Scientist: The target is a bacterial CENP-V/GFA domain-containing protein: MAVSAVEGSCLCGQVRFSLLPPFEKMLHCHCARCRKGTGTGHATNLLIGKEQISWLSGEDLISRFDLPGAKSFGKWFCRSCGSPVPRLSRSGYVVVPAGSLDSDPGISPSGRIFWDSRASWSCEEGDLPTYSGYPES

The starting binder is a nanobody, numbered sequentially along its chain: QVQLVEYGGGSVQAGGYLRLSCVASGSIDFIVFTGWYRQAPGKERELVASIGLGDIIKYADSVKGRFTISRDNAKNTVYLQMNSLKPEDTAVYYCAAEVYSKDERMYWGQGTQVTVSS

Where do they meet?

Colleague: The target offers strands carrying Lys25, Leu27, Asn45, Leu47, Ile48 and Tyr93, bordered by loops and helices with charged residues such as Glu24 and Glu51. All three binder CDR loops take part. Every structure and outcome here is computed, not measured. Each variant is compared with the best design so far, the template.

Scientist: What verdict would you give Gly54Ile, in CDR2?

Colleague: Unfavourable; predicted binding goes down. The glycine's backbone hydrogen-bonds to target Glu24, and with isoleucine no reliable binding pose emerges. A branched side chain may crowd that close approach.

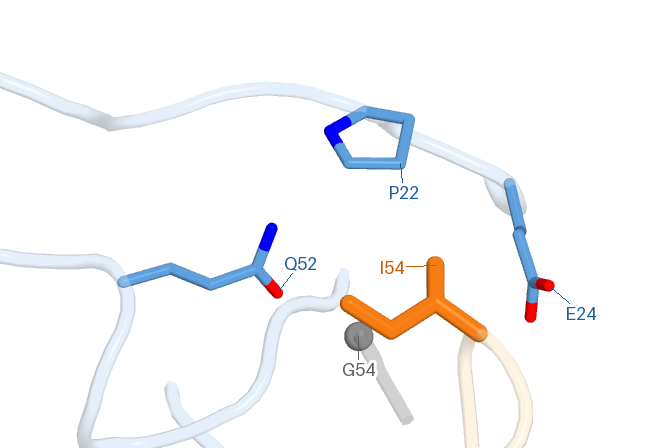
Gly54Ile near target Pro22, Glu24 and Gln52, with the old side chain gray, the new one orange and target residues blue. Dashes in these pictures mark polar contacts in a single prediction; the description keeps to bonds found in a majority of the models.

Scientist: Is Phe30Leu, in CDR1, something I'd regret ordering?

Colleague: No, it improves predicted binding and becomes the template. Phenylalanine rests against target Leu27 and Ile113, while leucine keeps only Ile113. The contacts don't explain the gain.

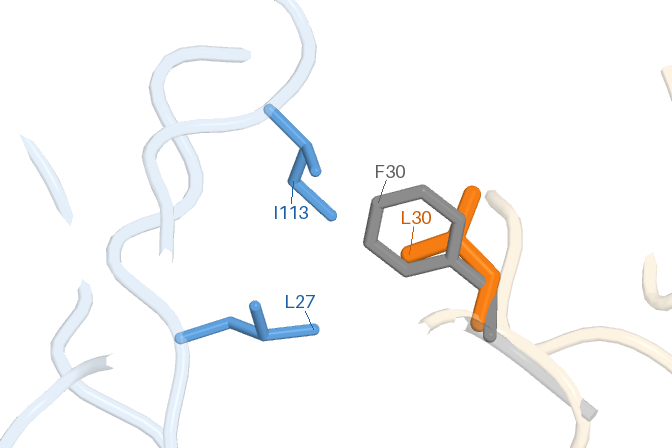
Phe30Leu beside target Leu27 and Ile113.

Scientist: I need a binder at least as good as the template. Does Ile56Val, in CDR2, clear that bar?

Colleague: Yes, it roughly matches it in the prediction, so the template stays. Both side chains lie against target Glu51, suggesting isoleucine's extra carbon adds little. Binder Phe33 also picks up contact with target Tyr93.

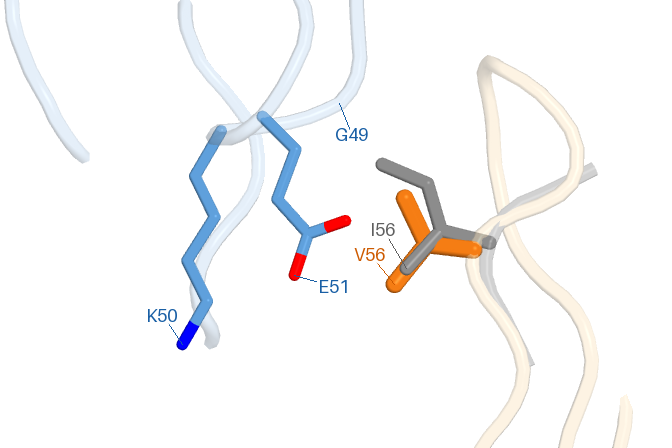
Ile56Val beside target Gly49, Lys50 and Glu51.

Scientist: Does Ile56Met/Tyr100Gly hurt binding?

Colleague: Yes, predicted binding suffers badly, and the complex can't be modelled with confidence. Ile56 touches target Glu51, while Tyr100, in CDR3, covers target Leu27, Leu47, Tyr93 and Ile113 and hydrogen-bonds to Asn45. Removing that ring is the likelier cause, though the pairing prevents assigning blame.

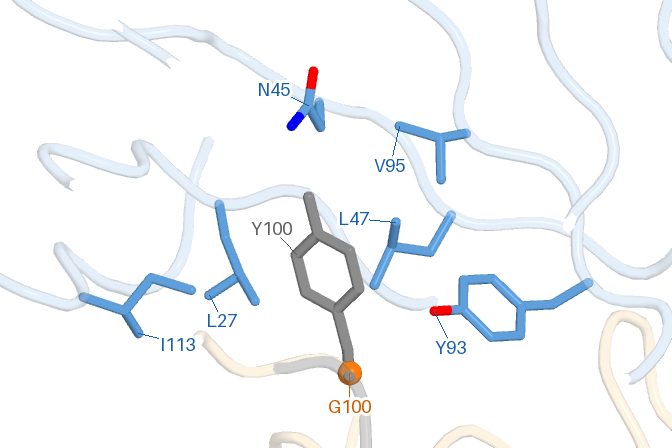
Tyr100Gly, laid onto the template's pose, among target Leu27, Asn45, Leu47, Tyr93 and Ile113.

Scientist: What is your verdict on Phe33Trp/Leu53Gly?

Colleague: Strongly unfavourable; expected binding plunges, with no dependable pose. In the template, CDR1's Phe33 has no consistent target contact, whereas CDR2's Leu53 nestles against target Lys25, Leu47 and Ile48. Glycine would give up that hydrophobic packing, but the bulkier tryptophan could also contribute.

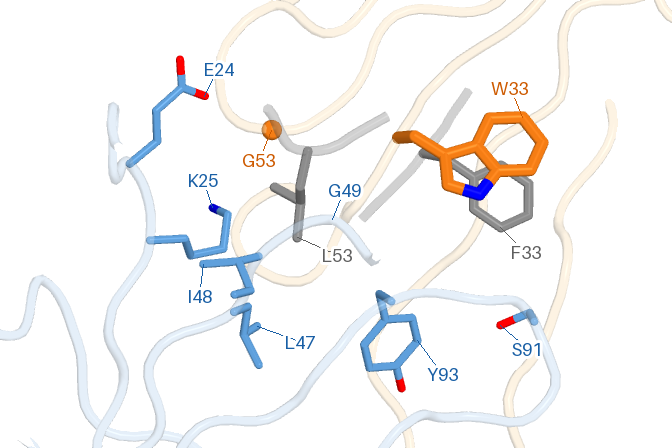
Phe33Trp/Leu53Gly near target Lys25, Leu47, Ile48, Ser91 and Tyr93.

Scientist: Would I regret ordering Asp29Glu, in CDR1?

Colleague: Not really; predicted binding is about unchanged, and we keep the template. Either residue hydrogen-bonds to target Lys25 through its backbone, so side-chain length probably matters little. Meanwhile, binder Glu104 trades a hydrogen bond with target Tyr93 for bonds to the backbone of Arg90 and Ser91.

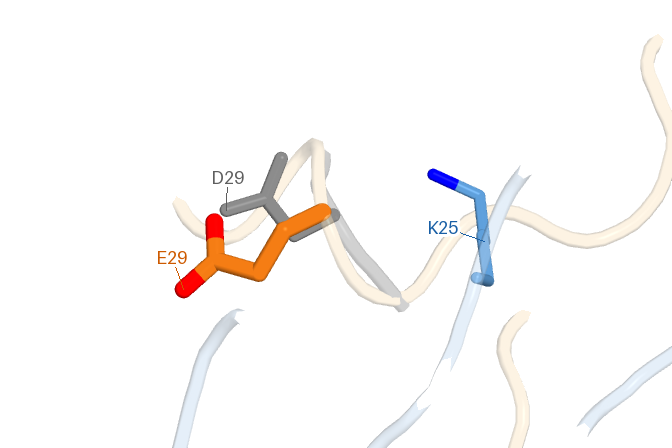
Asp29Glu beside target Lys25.

Scientist: Does Lys102Glu, in CDR3, come up to the template's standard?

Colleague: Yes, it is predicted to match it, without replacing it. Lysine touches target Phe114 and makes a backbone hydrogen bond to Arg33. Glutamate instead lies along Arg33, forms a salt bridge with it, and bonds backbone to backbone with target Ser72. The charges now complement each other, but the lost contacts may offset that.

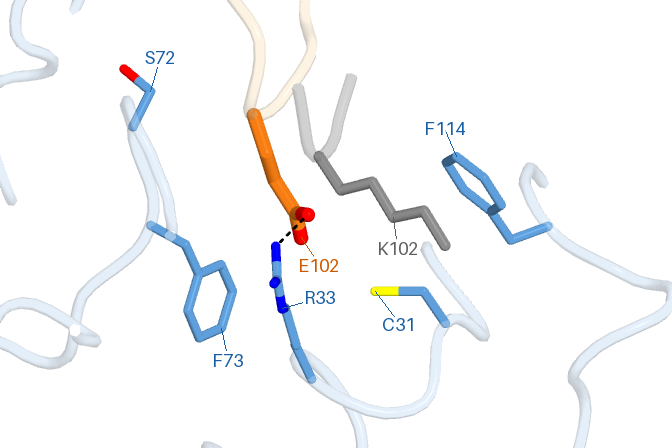
Lys102Glu near target Arg33, Ser72 and Phe114.

Scientist: Does Leu53Asp hurt binding?

Colleague: Yes, severely, according to the prediction. Leucine's packing against target Lys25, Leu47 and Ile48 gives way to no credible pose at all. Despite the nearby lysine, this spot seems to need a hydrophobic side chain, since burying a carboxylate costs it its surrounding water.

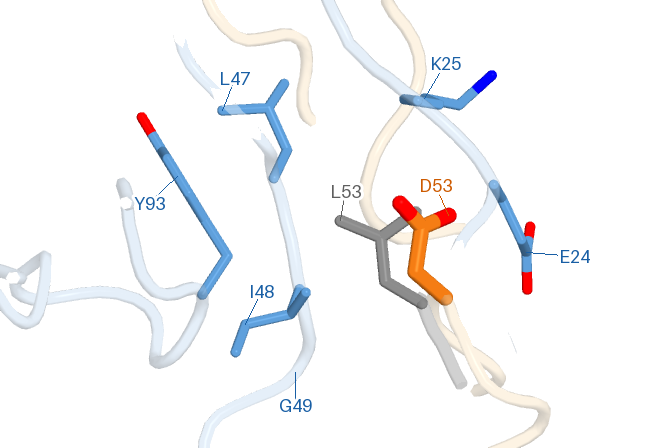
Leu53Asp, laid onto the template's pose, near target Lys25, Leu47 and Ile48.

Scientist: How would you judge Tyr100Glu?

Colleague: Very unfavourable; computed binding falls steeply, and the binder finds no convincing placement. Glutamate could in principle hydrogen-bond to target Asn45, as tyrosine does, but it presumably can't replace a broad ring against Leu27, Leu47, Tyr93 and Ile113.

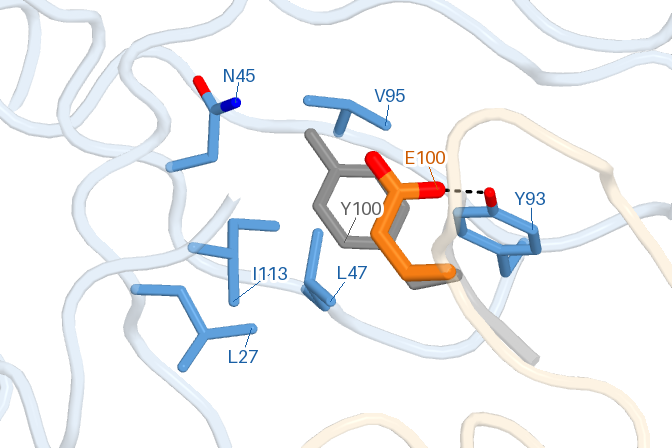
Tyr100Glu among target Leu27, Asn45, Leu47, Tyr93 and Ile113.

Scientist: Is Ile56Phe/Lys102Glu an order I'd regret?

Colleague: No, modelled binding improves, and this becomes the template. Phe56 reaches target Lys50 as well as Glu51, plausibly lying along their carbon chains. Glu102 again exchanges lysine's contacts for packing and a salt bridge with target Arg33, while binder Glu104 loses its hydrogen bond to Tyr93. Lys102Glu alone is neutral, which points to phenylalanine, although it may need the glutamate alongside.

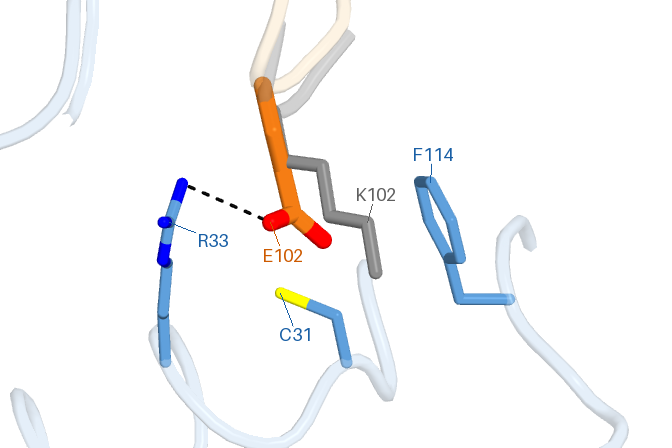
Lys102Glu near target Cys31, Arg33 and Phe114.

Scientist: Is Ile28Gln/Gly54Leu at least as good as that template?

Colleague: No, it is predicted to fall far short. In the template, the backbones of CDR1's Ile28 and of Gly54 hydrogen-bond to target Lys25 and Glu24, respectively. The variant has no trustworthy pose. Crowding at 54 would fit the isoleucine result, but glutamine's part can't be separated out.

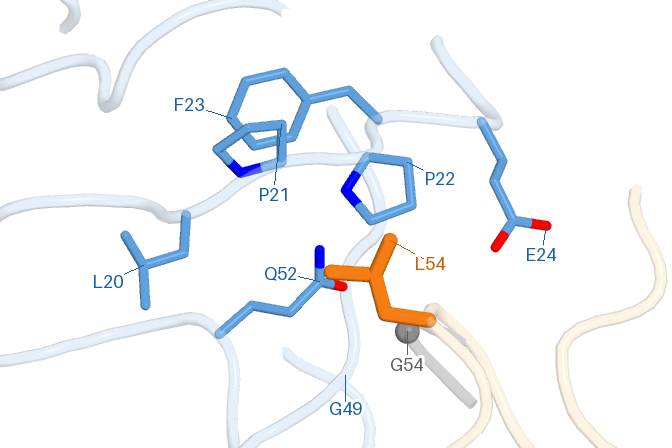
Gly54Leu, laid onto the template's pose, near target Pro22, Glu24 and Gln52.

Scientist: Does Tyr100Leu/Glu102Tyr harm binding?

Colleague: Yes, predicted binding weakens. Leu100 still meets target Leu47 and Tyr93, but loses Ile113 and the hydrogen bond to Asn45. Tyr102 leans on target Arg33 and Phe114 but can't form the salt bridge. Both positions give up polar interactions, and either could be responsible.

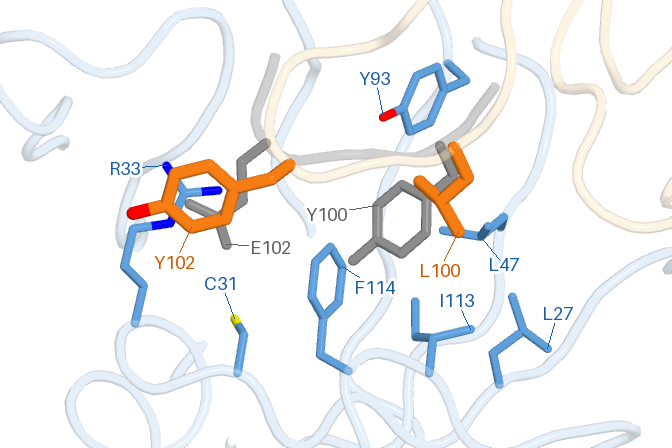
Tyr100Leu/Glu102Tyr near target Arg33, Leu47, Tyr93, Ile113 and Phe114.

Scientist: What verdict does Ile28Val/Gly54Ala get?

Colleague: Neutral; expected binding is flat, and the template stands. Val28 only grazes target Lys25, without isoleucine's backbone hydrogen bond. Ala54 keeps the backbone bond to target Glu24 and adds contact with Pro22 and Gln52. A methyl group apparently fits, though a gain and a loss could be cancelling.

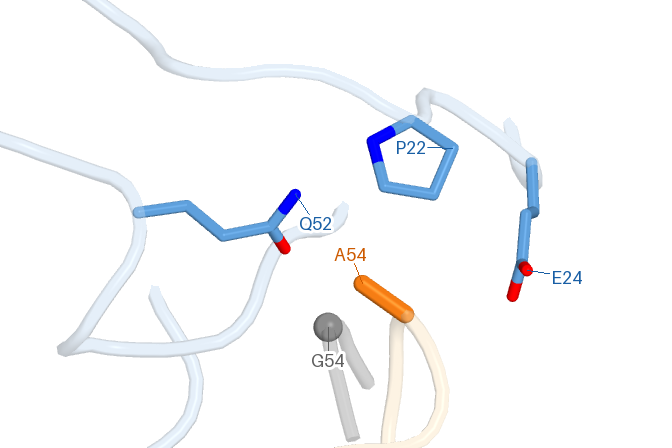
Gly54Ala near target Pro22, Glu24 and Gln52.

Scientist: Would I be sorry to have ordered Gly54Arg?

Colleague: Probably; predicted binding gets much worse. Arginine touches target Pro22 and Gln52, but the backbone bond to Glu24 disappears, as does the salt bridge between Glu24 and the binder's framework Arg71. New CDR3 contacts with target Leu27, Cys31 and Phe114 don't compensate. A positive charge looks attractive near Glu24, yet its bulk seems to disrupt the existing bonds.

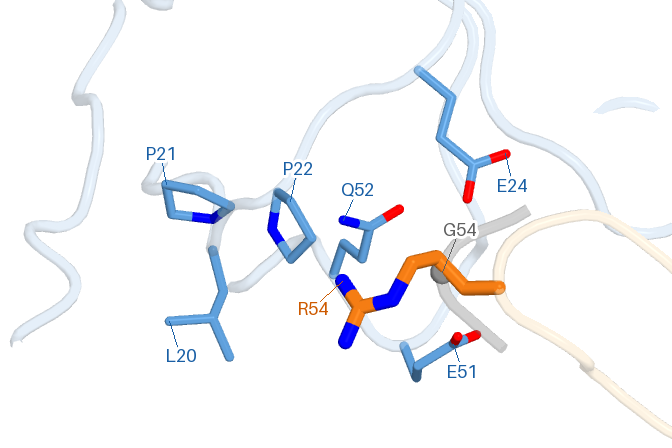
Gly54Arg near target Pro22, Glu24, Glu51 and Gln52.

Scientist: Does Glu102Asp clear the bar set by the template?

Colleague: Yes, it is predicted to surpass it and becomes the template. Aspartate no longer lies along target Arg33 but keeps the salt bridge, touches Phe73, and bonds backbone to backbone with Lys71 and Ser72. Binder Glu104 leaves Ser72 and gains a salt bridge with target Arg90. The shorter side chain may draw CDR3 closer to the target's loop.

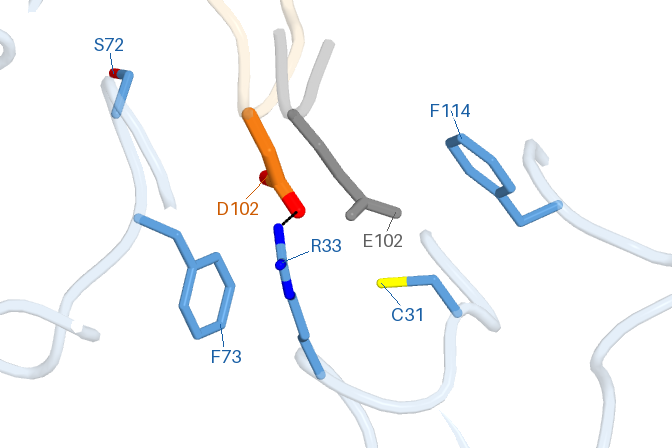
Glu102Asp near target Arg33, Ser72 and Phe73.

Scientist: Which design is best overall?

Colleague: That one, which carries Phe30Leu/Ile56Phe/Lys102Asp relative to the start. Its predicted binding is far better than the starting nanobody's, though confidence in the modelled interface is only moderate.

Its sequence is: QVQLVEYGGGSVQAGGYLRLSCVASGSIDLIVFTGWYRQAPGKERELVASIGLGDFIKYADSVKGRFTISRDNAKNTVYLQMNSLKPEDTAVYYCAAEVYSDDERMYWGQGTQVTVSS

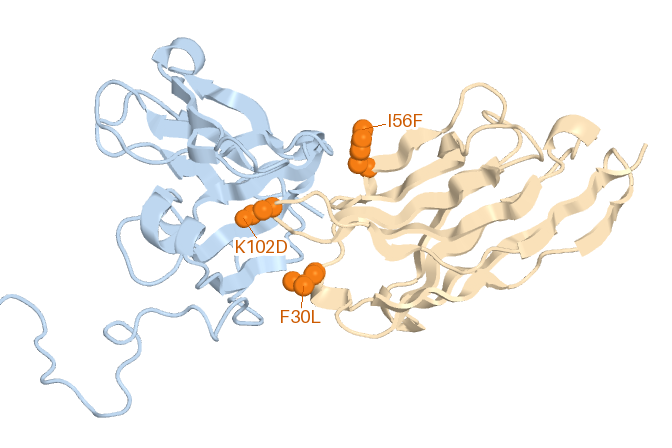
The whole final complex, with the target pale blue, the binder pale orange and side chains that differ from the start as orange spheres.

Scientist: So what does this target want from a binder?

Colleague: The predictions favour two hydrophobic anchors. Binder Leu53 sits against target Lys25, Leu47 and Ile48, and binder Tyr100 covers Leu47, Tyr93 and Ile113 while hydrogen-bonding to Asn45. Position 54 should stay glycine or perhaps alanine, preserving the bonds that its backbone and binder Arg71 make to target Glu24.

Around those, they favour phenylalanine at 56 against target Lys50 and Glu51, paired with an acid at 102 facing Arg33, where aspartate does best. Leucine is preferred to phenylalanine at 30, for unclear reasons, and position 29 accepts either acid. Avoid negative charge at 53 or 100 and bulk at 54. Shrinking either anchor also looks risky, although that evidence comes only from paired substitutions.